# An antibody Fv against a peptidase S26 domain

One arginine stands out on the target, a peptidase S26 domain-containing protein from Dactylosporangium. It projects from a strand and, in the starting model, is ringed by acidic side chains and a tyrosine of the antibody.

Target sequence: MLDTHALRWLPWLLIRVAGGSMAPALHDGDLLLVRRYRGQPLRVGDIVVLHRPTGPVQLPPGVTVAAGPVPPQRAGRLVKRIAAFEGDDAMVVLGDSPGYDSRLFGPVPVSTTIGIVRRRL

Starting Fv, heavy and light chains: VH: EVKLVESGGGLVQPGGSLRLACATSGFDFEDYDMSWVRQPPGKALEWLGFIENKNYGDTTEYSASVKGRFTISRDNSQSSLYLQMNTLRAEDSATYYCARHSEEMDLFLDYWGQGTLVTVSA VL: DIVMTQSPSSLAVSAGEKVTMNCKSSQSLTQSNSKFAFLAWYQQKPGQSPKLLIYWASKRESGVPDRFTGSGSGTDFALTISSVQAEDLAVYYCKQAFGNSTFGGGTKLEIK

A model of the two together, with the target as the first chain:
């Protein structure tokens, strides 16, 4: 786990993939070289590291809200592919496999982008 | 046979401007990040900045020493890299190198040109 | 900016001797739990352009002889030449790529 506060000053980041949502492009444990986002152009197909959304979780069709609490918002990061933009300021981000992405939480602001994945090491 | 050839160096007065070019051949220029590095006579190397490849929008980054005065650009159709230097000072006198970032490791400079000398004197 | 300090500034050795030169950064070039340090070594022979020797602190670039070994992590790095050859006469620079790149001041190696 990397301390995102300490990393915001650096133009390049090493980010370790957790989970399988980006298979087969990326696998759990892969180490990524990431270009820190500072307003560079983003494109559909880019793989980005972004802050975990803090809004309400959208459930899949046919699933009801559980009686328990909404999953806690954590200081965490997601690695997702940009599938589309909505206006100038929002992006639809998807895993390459089904999971926790814009299918659940909808479009997210482009400002939540931490960095753009350049390559797997 | 990767080749990088700098040109455009010369004598210039303080406060003046100069445009350097780096002609490249032997590789698909548009797919590589490129850097400029300078070396004052008898002194250490100094990285000036870089420009990302076409797939990442030709985005630039600069060292604090030249930010606001120097502009890096590229012409992918002519396989050429440029350095526009404005408001030149005596401390900008150096040999200027262009260098290519390694394909495997985007951060490291695997091929360098021979350099072009810039002299800023009153 | 990350300051890179090289030592010694110069040294002279006889051919066949082992040399070690050091590079220290003002902050860690290794992210936690990563084996990858954002550090390279470049060789510049007299009158020539620099040449990449070592990247990621310890990996040799293609064509670089086995006698060149990079080591270290965090803030402390070293370049070792196990048996110096006459053609190793050069200035050696470390460069960090963790932030905006900066070079060290160089270590000049002379052969007696």
């Amino acid at each position: 786990m990397l301390d995102t506060h300490a990393l915001r000053w650096l133009p390049w980041l090493l980010i370790r993939v957790a989970g399988g949502s980006m298979a087969p492009a990326l696998h759990d444990g892969d180490l990524l070289l990431v270009r820190r986002y500072r307003g560079q152009p983003l494109r559909v197909g880019d793989i980005v590291v972004l802050h975990r959304p803090t809004g309400p979780v959208q459930l899949p069709p046919g699933v009801t809200v559980a009686a328990g609490p909404v999953p806690p918002q954590r200081a965490g990061r997601l690695v997702k592919r940009i599938a589309a933009f909505e206006g100038d300021d929002a992006m639809v981000v998807l895993g390459d496999s089904p999971g926790y992405d814009s299918r659940l939480f909808g479009p997210v602001p482009v400002s939540t982008t931490i960095g753009i994945v350049r390559r797997r090491l | 046979e990767v080749k990088l050839v700098e040109s455009g160096g010369g004598l210039v007065q303080p406060g003046g401007s100069l445009r350097l070019a780096c002609a490249t051949s032997g590789f698909d220029f548009e797919d590589y990040d490129m850097s400029w590095v300078r070396q004052p006579p008898g002194k250490a190397l100094e990285w000036l900045g870089f420009i990302e490849n076409k797939n990442y929008g030709d985005t630039t980054e600069y060292s604090a020493s030249v930010k606001g005065r120097f502009t890096i650009s590229r012409d992918n159709s002519q396989s050429s890299l440029y350095l526009q230097m404005n408001t030149l000072r005596a401390e900008d006198s150096a040999t200027y190198y262009c260098a290519r970032h390694s394909e495997e490791m985007d951060l490291f400079l695997d091929y360098w040109g021979q350099g072009t000398l810039v002299t800023v004197s009153a | 900016d990350i300051v890179m300090t090289q030592s010694p500034s110069s040294l002279a050795v006889s051919a066949g001797e082992k040399v070690t030169m050091n590079c220290k950064s003002s902050q860690s070039l290794t992210q936690s739990n990563s084996k990858f340090a954002f550090l390279a070594w470049y060789q510049q022979k007299p009158g020539q352009s620099p040449k990449l020797l070592i990247y990621w602190a310890s990996k040799r670039e293609s064509g670089v002889p086995d006698r060149f070994t990079g080591s270290g992590s965090g803030t402390d790095f070293a370049l070792t030449i196990s048996s110096v050859q006459a053609e190793d006469l050069a200035v050696y620079y470390c460069k960090q790529a963790f932030g905006n790149s900066t070079f060290g001041g160089g270590t000049k190696l002379e052969i007696k």

That residue is Arg118. The site also holds Arg35, Arg38, Arg43 and Arg119, and a hydrophobic patch that includes Trp12, Leu14, Leu31, Leu33 and Leu121. Numbering is sequential along each chain. Antibody residues are marked heavy or light, and unmarked residues are the target's. All structures and outcomes here are computed predictions, not experimental measurements. Each variant is compared with the parent, the best design up to that point.

## The heavy chain and the charged face

Heavy N55R changes a CDR-H2 asparagine that meets Arg43 through a backbone hydrogen bond. The variant ranks better and becomes the parent. The arginine keeps that bond, packs against Arg43 and forms a salt bridge with Asp46, which probably outweighs having two positive charges close together.

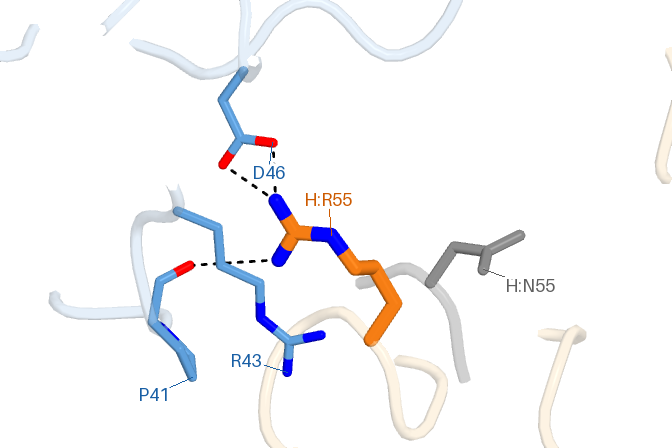
Heavy N55R beside Arg43 and Asp46, with the old side chain gray, the new one orange and target residues blue. These views use one predicted model apiece and draw its polar contacts as dashes; the description keeps to bonds found in a majority of the models.

Heavy R55S/T59D replaces that arginine along with a threonine that only grazes Arg38 and Gln40. The pair is predicted to be strongly deleterious, and no reliable binding geometry emerges. Serine could not bridge to Asp46, but the new aspartate may share the blame.

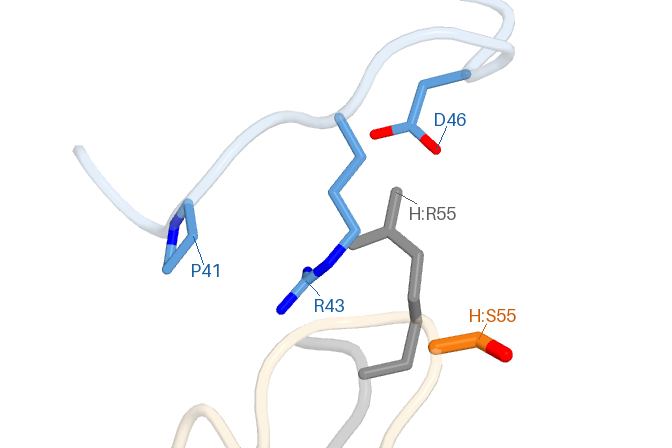
Heavy R55S with Pro41, Arg43 and Asp46.

In CDR-H3, heavy Asp106 pairs with Arg118 and lies against Trp12 and Leu33, while light Phe38 of CDR-L1 touches Trp12 and Leu14. Combining heavy D106W with light F38W gives a variant that ranks worse. Heavy Trp106 contacts Leu33, Arg119 and Leu121, and light Trp38 contacts Leu14 and Leu33. Both leave Trp12, and the added bulk may be poor compensation for losing an acid among arginines.

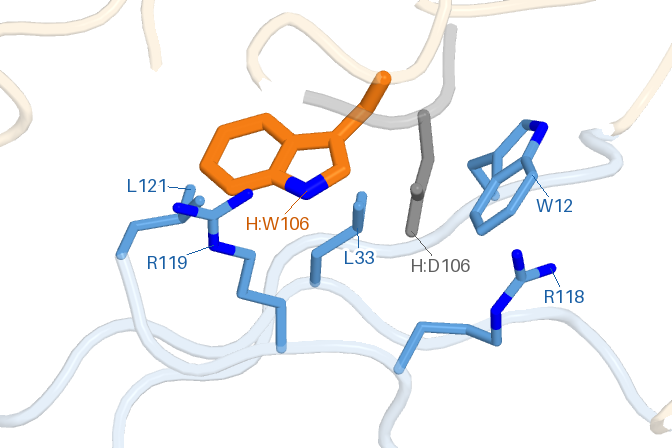
Heavy D106W with Trp12, Leu33, Arg118, Arg119 and Leu121.

## The light chain and the leucine patch

Light W56F alters the CDR-L2 tryptophan that rests on Leu121. The change is predicted to be deleterious. The smaller ring hardly reaches the leucine, which may account for part of the loss.

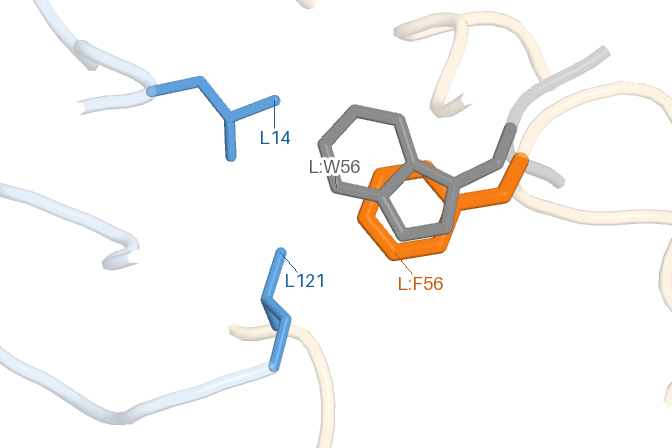
Light W56F with Leu14 and Leu121.

Light F36V/W56Y changes the same tryptophan and a CDR-L1 phenylalanine lying on Leu14 and Leu31. The predicted effect is neutral, so the parent stays. Valine retains both leucines, while tyrosine merely brushes Leu33, Arg119 and Leu121. The contacts do not explain why looser packing at light position 56 is tolerated here.

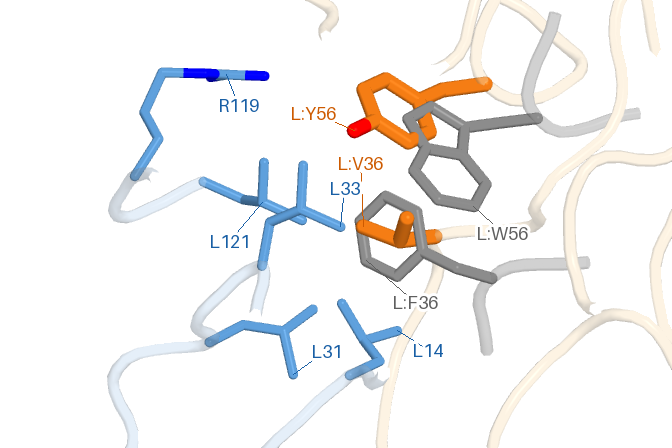
Light F36V/W56Y with Leu14, Leu31, Leu33, Arg119 and Leu121.

## CDR-H1, CDR-H2 and CDR-L1

Heavy D33S/E52K changes two acids that pair with Arg118; heavy Glu52 also pairs with Arg35 and hydrogen-bonds to Gln40. The variant ranks far worse, and its placement on the target is uncertain. Removing both negative charges and putting a lysine among arginines probably turns attraction into repulsion.

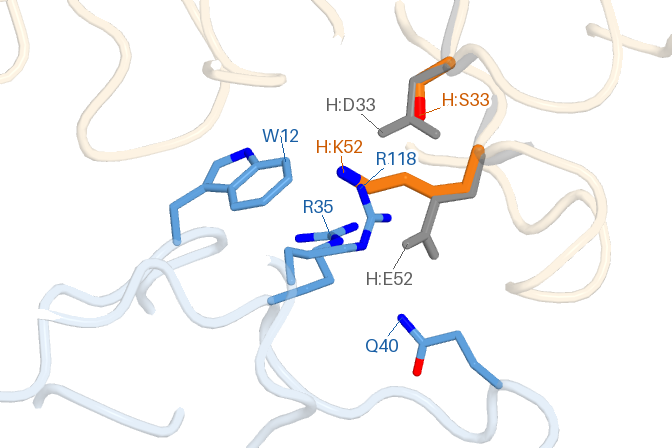
Heavy D33S/E52K laid onto the parent's pose, with Trp12, Arg35, Gln40 and Arg118.

Heavy Tyr56 lies against Gln40, Ile116 and Arg118. Light Gln31 touches Leu2, Leu10 and Leu13 and hydrogen-bonds to the backbone of Trp12 and Leu14. Heavy Y56L with light Q31G is predicted to be highly deleterious, leaving no dependable model of the complex. Leucine lacks the flat ring and glycine has no side chain to bond with, so either could be responsible.

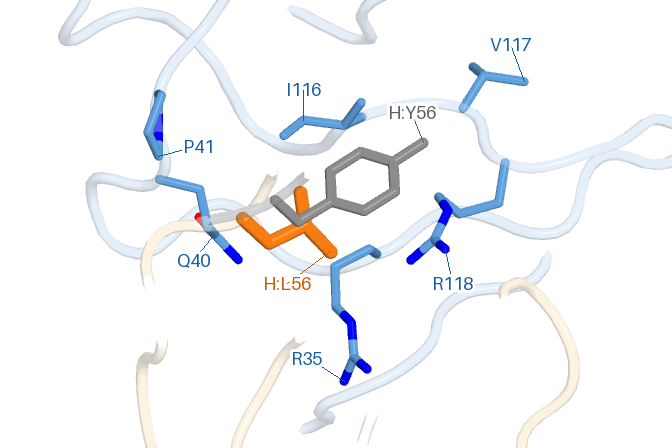
Heavy Y56L with Arg35, Gln40, Ile116 and Arg118.

Heavy E52T with light Q31T again changes the glutamate between Arg35 and Arg118 and the glutamine that binds the target's backbone. This variant ranks far worse and cannot be positioned with confidence. Threonine is uncharged and probably too short for either role, though the two effects cannot be separated.

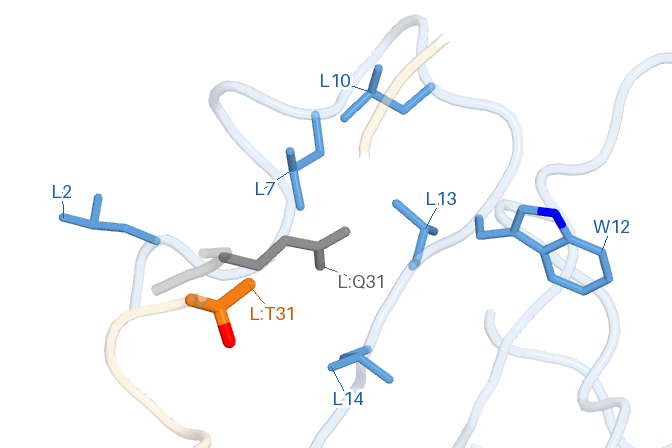
Light Q31T with Leu2, Leu10, Trp12, Leu13 and Leu14.

Light S32N/F36Y changes a serine in faint contact with Leu2 and the phenylalanine on Leu14 and Leu31. The pair is predicted to be beneficial, and both changes are carried forward. Asparagine hydrogen-bonds to the backbone of Met1 and Leu14, while tyrosine keeps Leu31 and trades Leu14 for Leu121. An amide suits exposed backbone because it can both donate and accept hydrogen bonds, but either change may supply the gain.

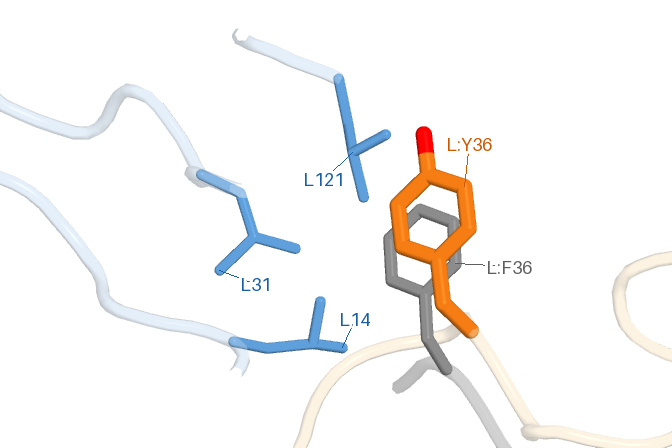
Light F36Y with Leu14, Leu31 and Leu121.

## The heavy-chain loops around Arg118

Heavy E52D shortens the acid that bonds to and packs against Arg35 and Gln40 while also pairing with Arg118. It ranks worse. Aspartate preserves the salt bridges and the hydrogen bond but loses the packing, and heavy Glu61 parts from Arg36. Length apparently matters here as well as charge.

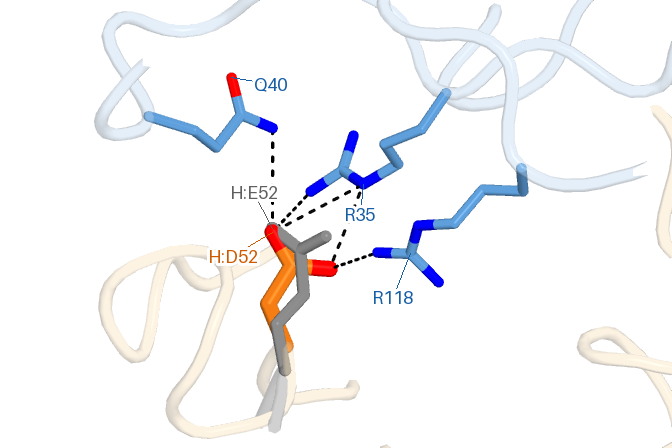
Heavy E52D with Arg35, Gln40 and Arg118.

Heavy Y32F removes the hydroxyl from a CDR-H1 tyrosine with no persistent target contact. The change is predicted to be neutral and is not kept. Phenylalanine likewise stays clear of the target, so the interface probably has little to gain or lose.

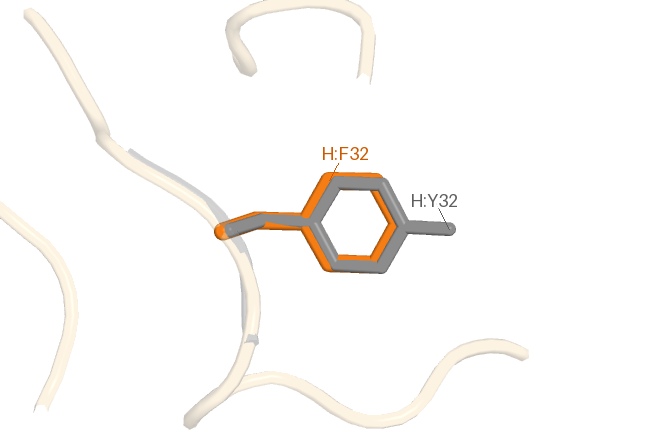
Heavy Y32F, with no target residue near enough to be drawn.

Heavy Y56D puts an acid in place of the ring that covers Gln40, Ile116 and Arg118. The variant ranks far worse. Aspartate still touches Gln40 and gains a salt bridge with Arg118, but heavy Asp33 loses its own, and the packing on Ile116 and Arg118 disappears. The new acid seems to displace an existing partner at the price of a useful surface.

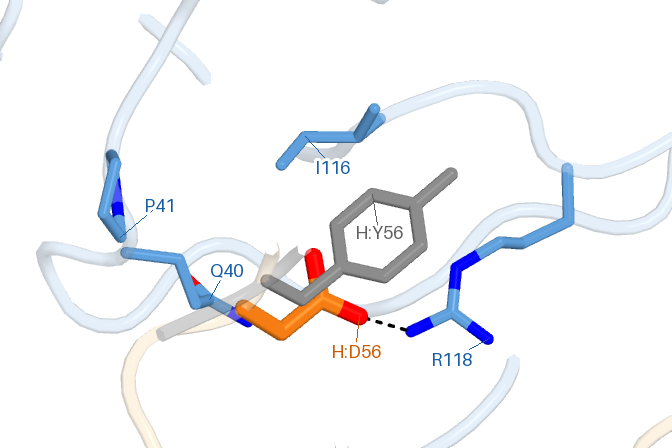
Heavy Y56D with Gln40, Pro41, Ile116 and Arg118.

Heavy E104S/D106E changes two CDR-H3 acids. Heavy Glu104 meets Arg119 through a backbone hydrogen bond; heavy Asp106 touches Trp12 and Leu33 and, in this parent, pairs with both Arg118 and Arg119. The variant ranks better and becomes the parent. Serine preserves the backbone bond. Glutamate gives up Arg118 and Leu33, keeps Trp12, and now packs along Arg119 as well as pairing with it. The longer acid may fit better, or shedding an unpaired charge at heavy position 104 may help.

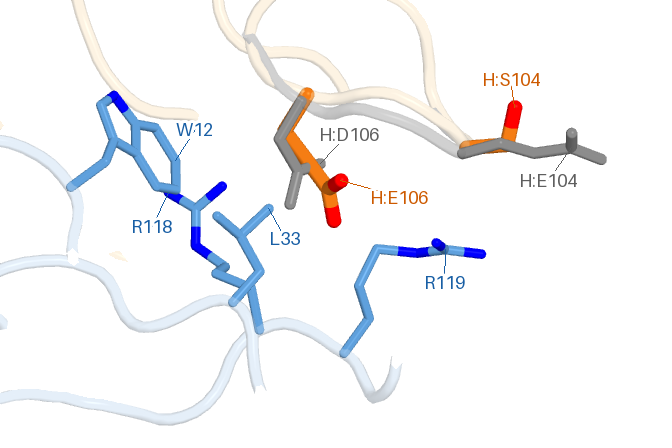
Heavy E104S/D106E with Trp12, Leu33, Arg118 and Arg119.

Heavy Y56H with light G99P changes the tyrosine on Gln40, Ile116 and Arg118 and a CDR-L3 glycine that skims Pro11. The combination is predicted to be strongly deleterious. Proline packs against Pro11, but histidine retains only Arg118. The smaller ring plausibly covers too little, although proline may also strain its loop.

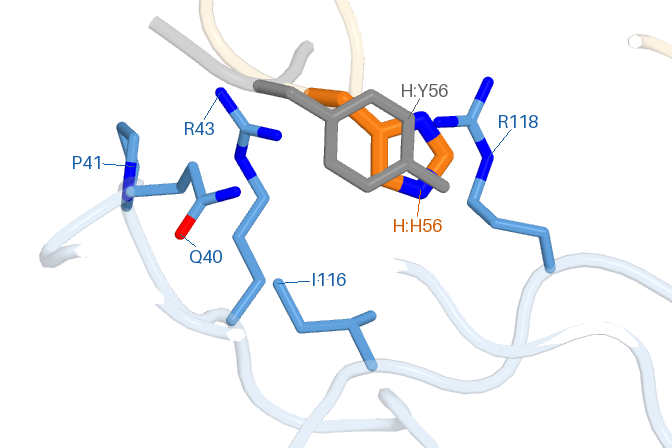
Heavy Y56H with Gln40, Pro41, Arg43, Ile116 and Arg118.

Heavy Y56D recurs on the parent with the revised CDR-H3, where the tyrosine has the same neighbors. Again it ranks far worse. Aspartate pairs with Arg118 but makes none of the ring's packing contacts, and heavy Asp33 once more loses its salt bridge. This supports the idea that charge cannot replace the ring.

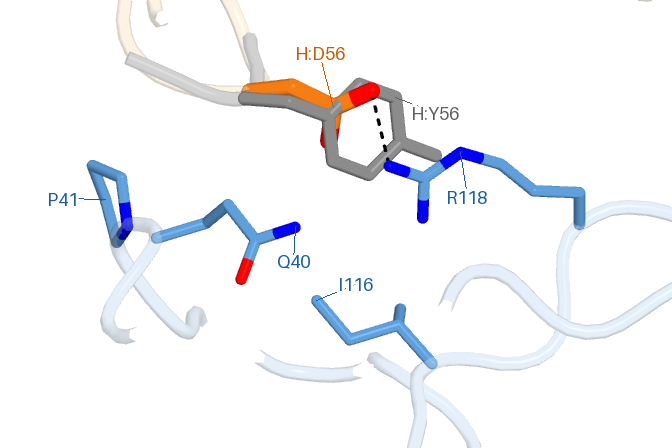
Heavy Y56D with Gln40, Pro41, Ile116 and Arg118.

Heavy D33V/L107W replaces an acid paired with Arg118 and a CDR-H3 leucine lying on Trp12. A large deleterious effect is predicted. Valine makes no lasting contact, and the new tryptophan simply takes over the packing on Trp12. The missing salt bridge is the likelier cause, though crowding by the larger residue is not excluded.

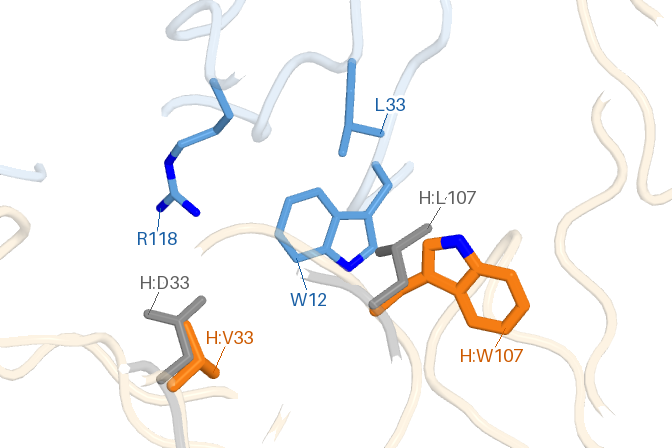
Heavy D33V/L107W with Trp12, Leu33 and Arg118.

Heavy Y56W enlarges the ring that lies on Gln40, Ile116 and Arg118. It ranks worse, though the drop is smaller than with aspartate. Tryptophan keeps these neighbors and adds Asp46, so the contacts alone do not explain the loss; tyrosine's shape or hydroxyl may suit the space better.

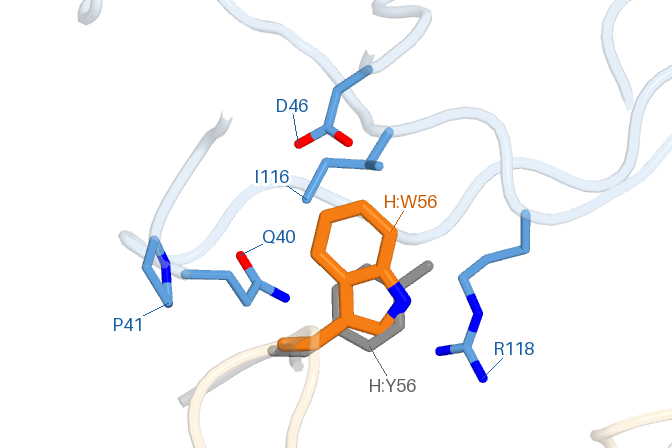
Heavy Y56W with Gln40, Pro41, Asp46, Ile116 and Arg118.

## The interface as a whole

The best design carries heavy N55R/E104S/D106E and light S32N/F36Y. It ranks far better than the starting Fv, and its interface is predicted with confidence.

Final sequence: VH: EVKLVESGGGLVQPGGSLRLACATSGFDFEDYDMSWVRQPPGKALEWLGFIENKRYGDTTEYSASVKGRFTISRDNSQSSLYLQMNTLRAEDSATYYCARHSESMELFLDYWGQGTLVTVSA VL: DIVMTQSPSSLAVSAGEKVTMNCKSSQSLTQNNSKYAFLAWYQQKPGQSPKLLIYWASKRESGVPDRFTGSGSGTDFALTISSVQAEDLAVYYCKQAFGNSTFGGGTKLEIK

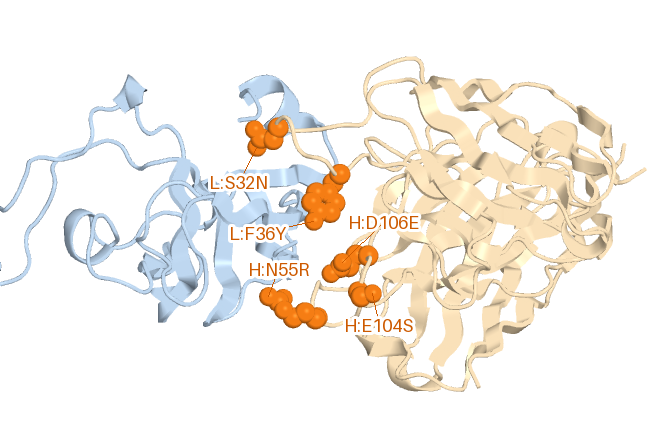
The final complex, with the target pale blue, the Fv pale orange and side chains that differ from the start as orange spheres.

On the charged face, the predictions favor well-placed acids: heavy Asp33 at Arg118, the full length of heavy Glu52 between Arg35 and Arg118, and heavy Glu106 at Arg119, accompanied by heavy Ser104. Heavy Glu61, never varied, pairs with Arg35, Arg36 and Arg38. Heavy position 55 favors an arginine that reaches Asp46, and heavy position 56 prefers tyrosine to every alternative tried.

On the hydrophobic patch, the favored design places the amides of light Gln31 and Asn32 against target backbone, light Tyr36, Phe38 and Trp56 against leucines, and heavy Leu107 against Trp12. Much of this evidence comes from paired changes, so individual contributions remain uncertain.

The predictions argue against removing or shortening the acids around Arg118, trading the tyrosine's packing for another charge, and inserting tryptophan simply to add surface.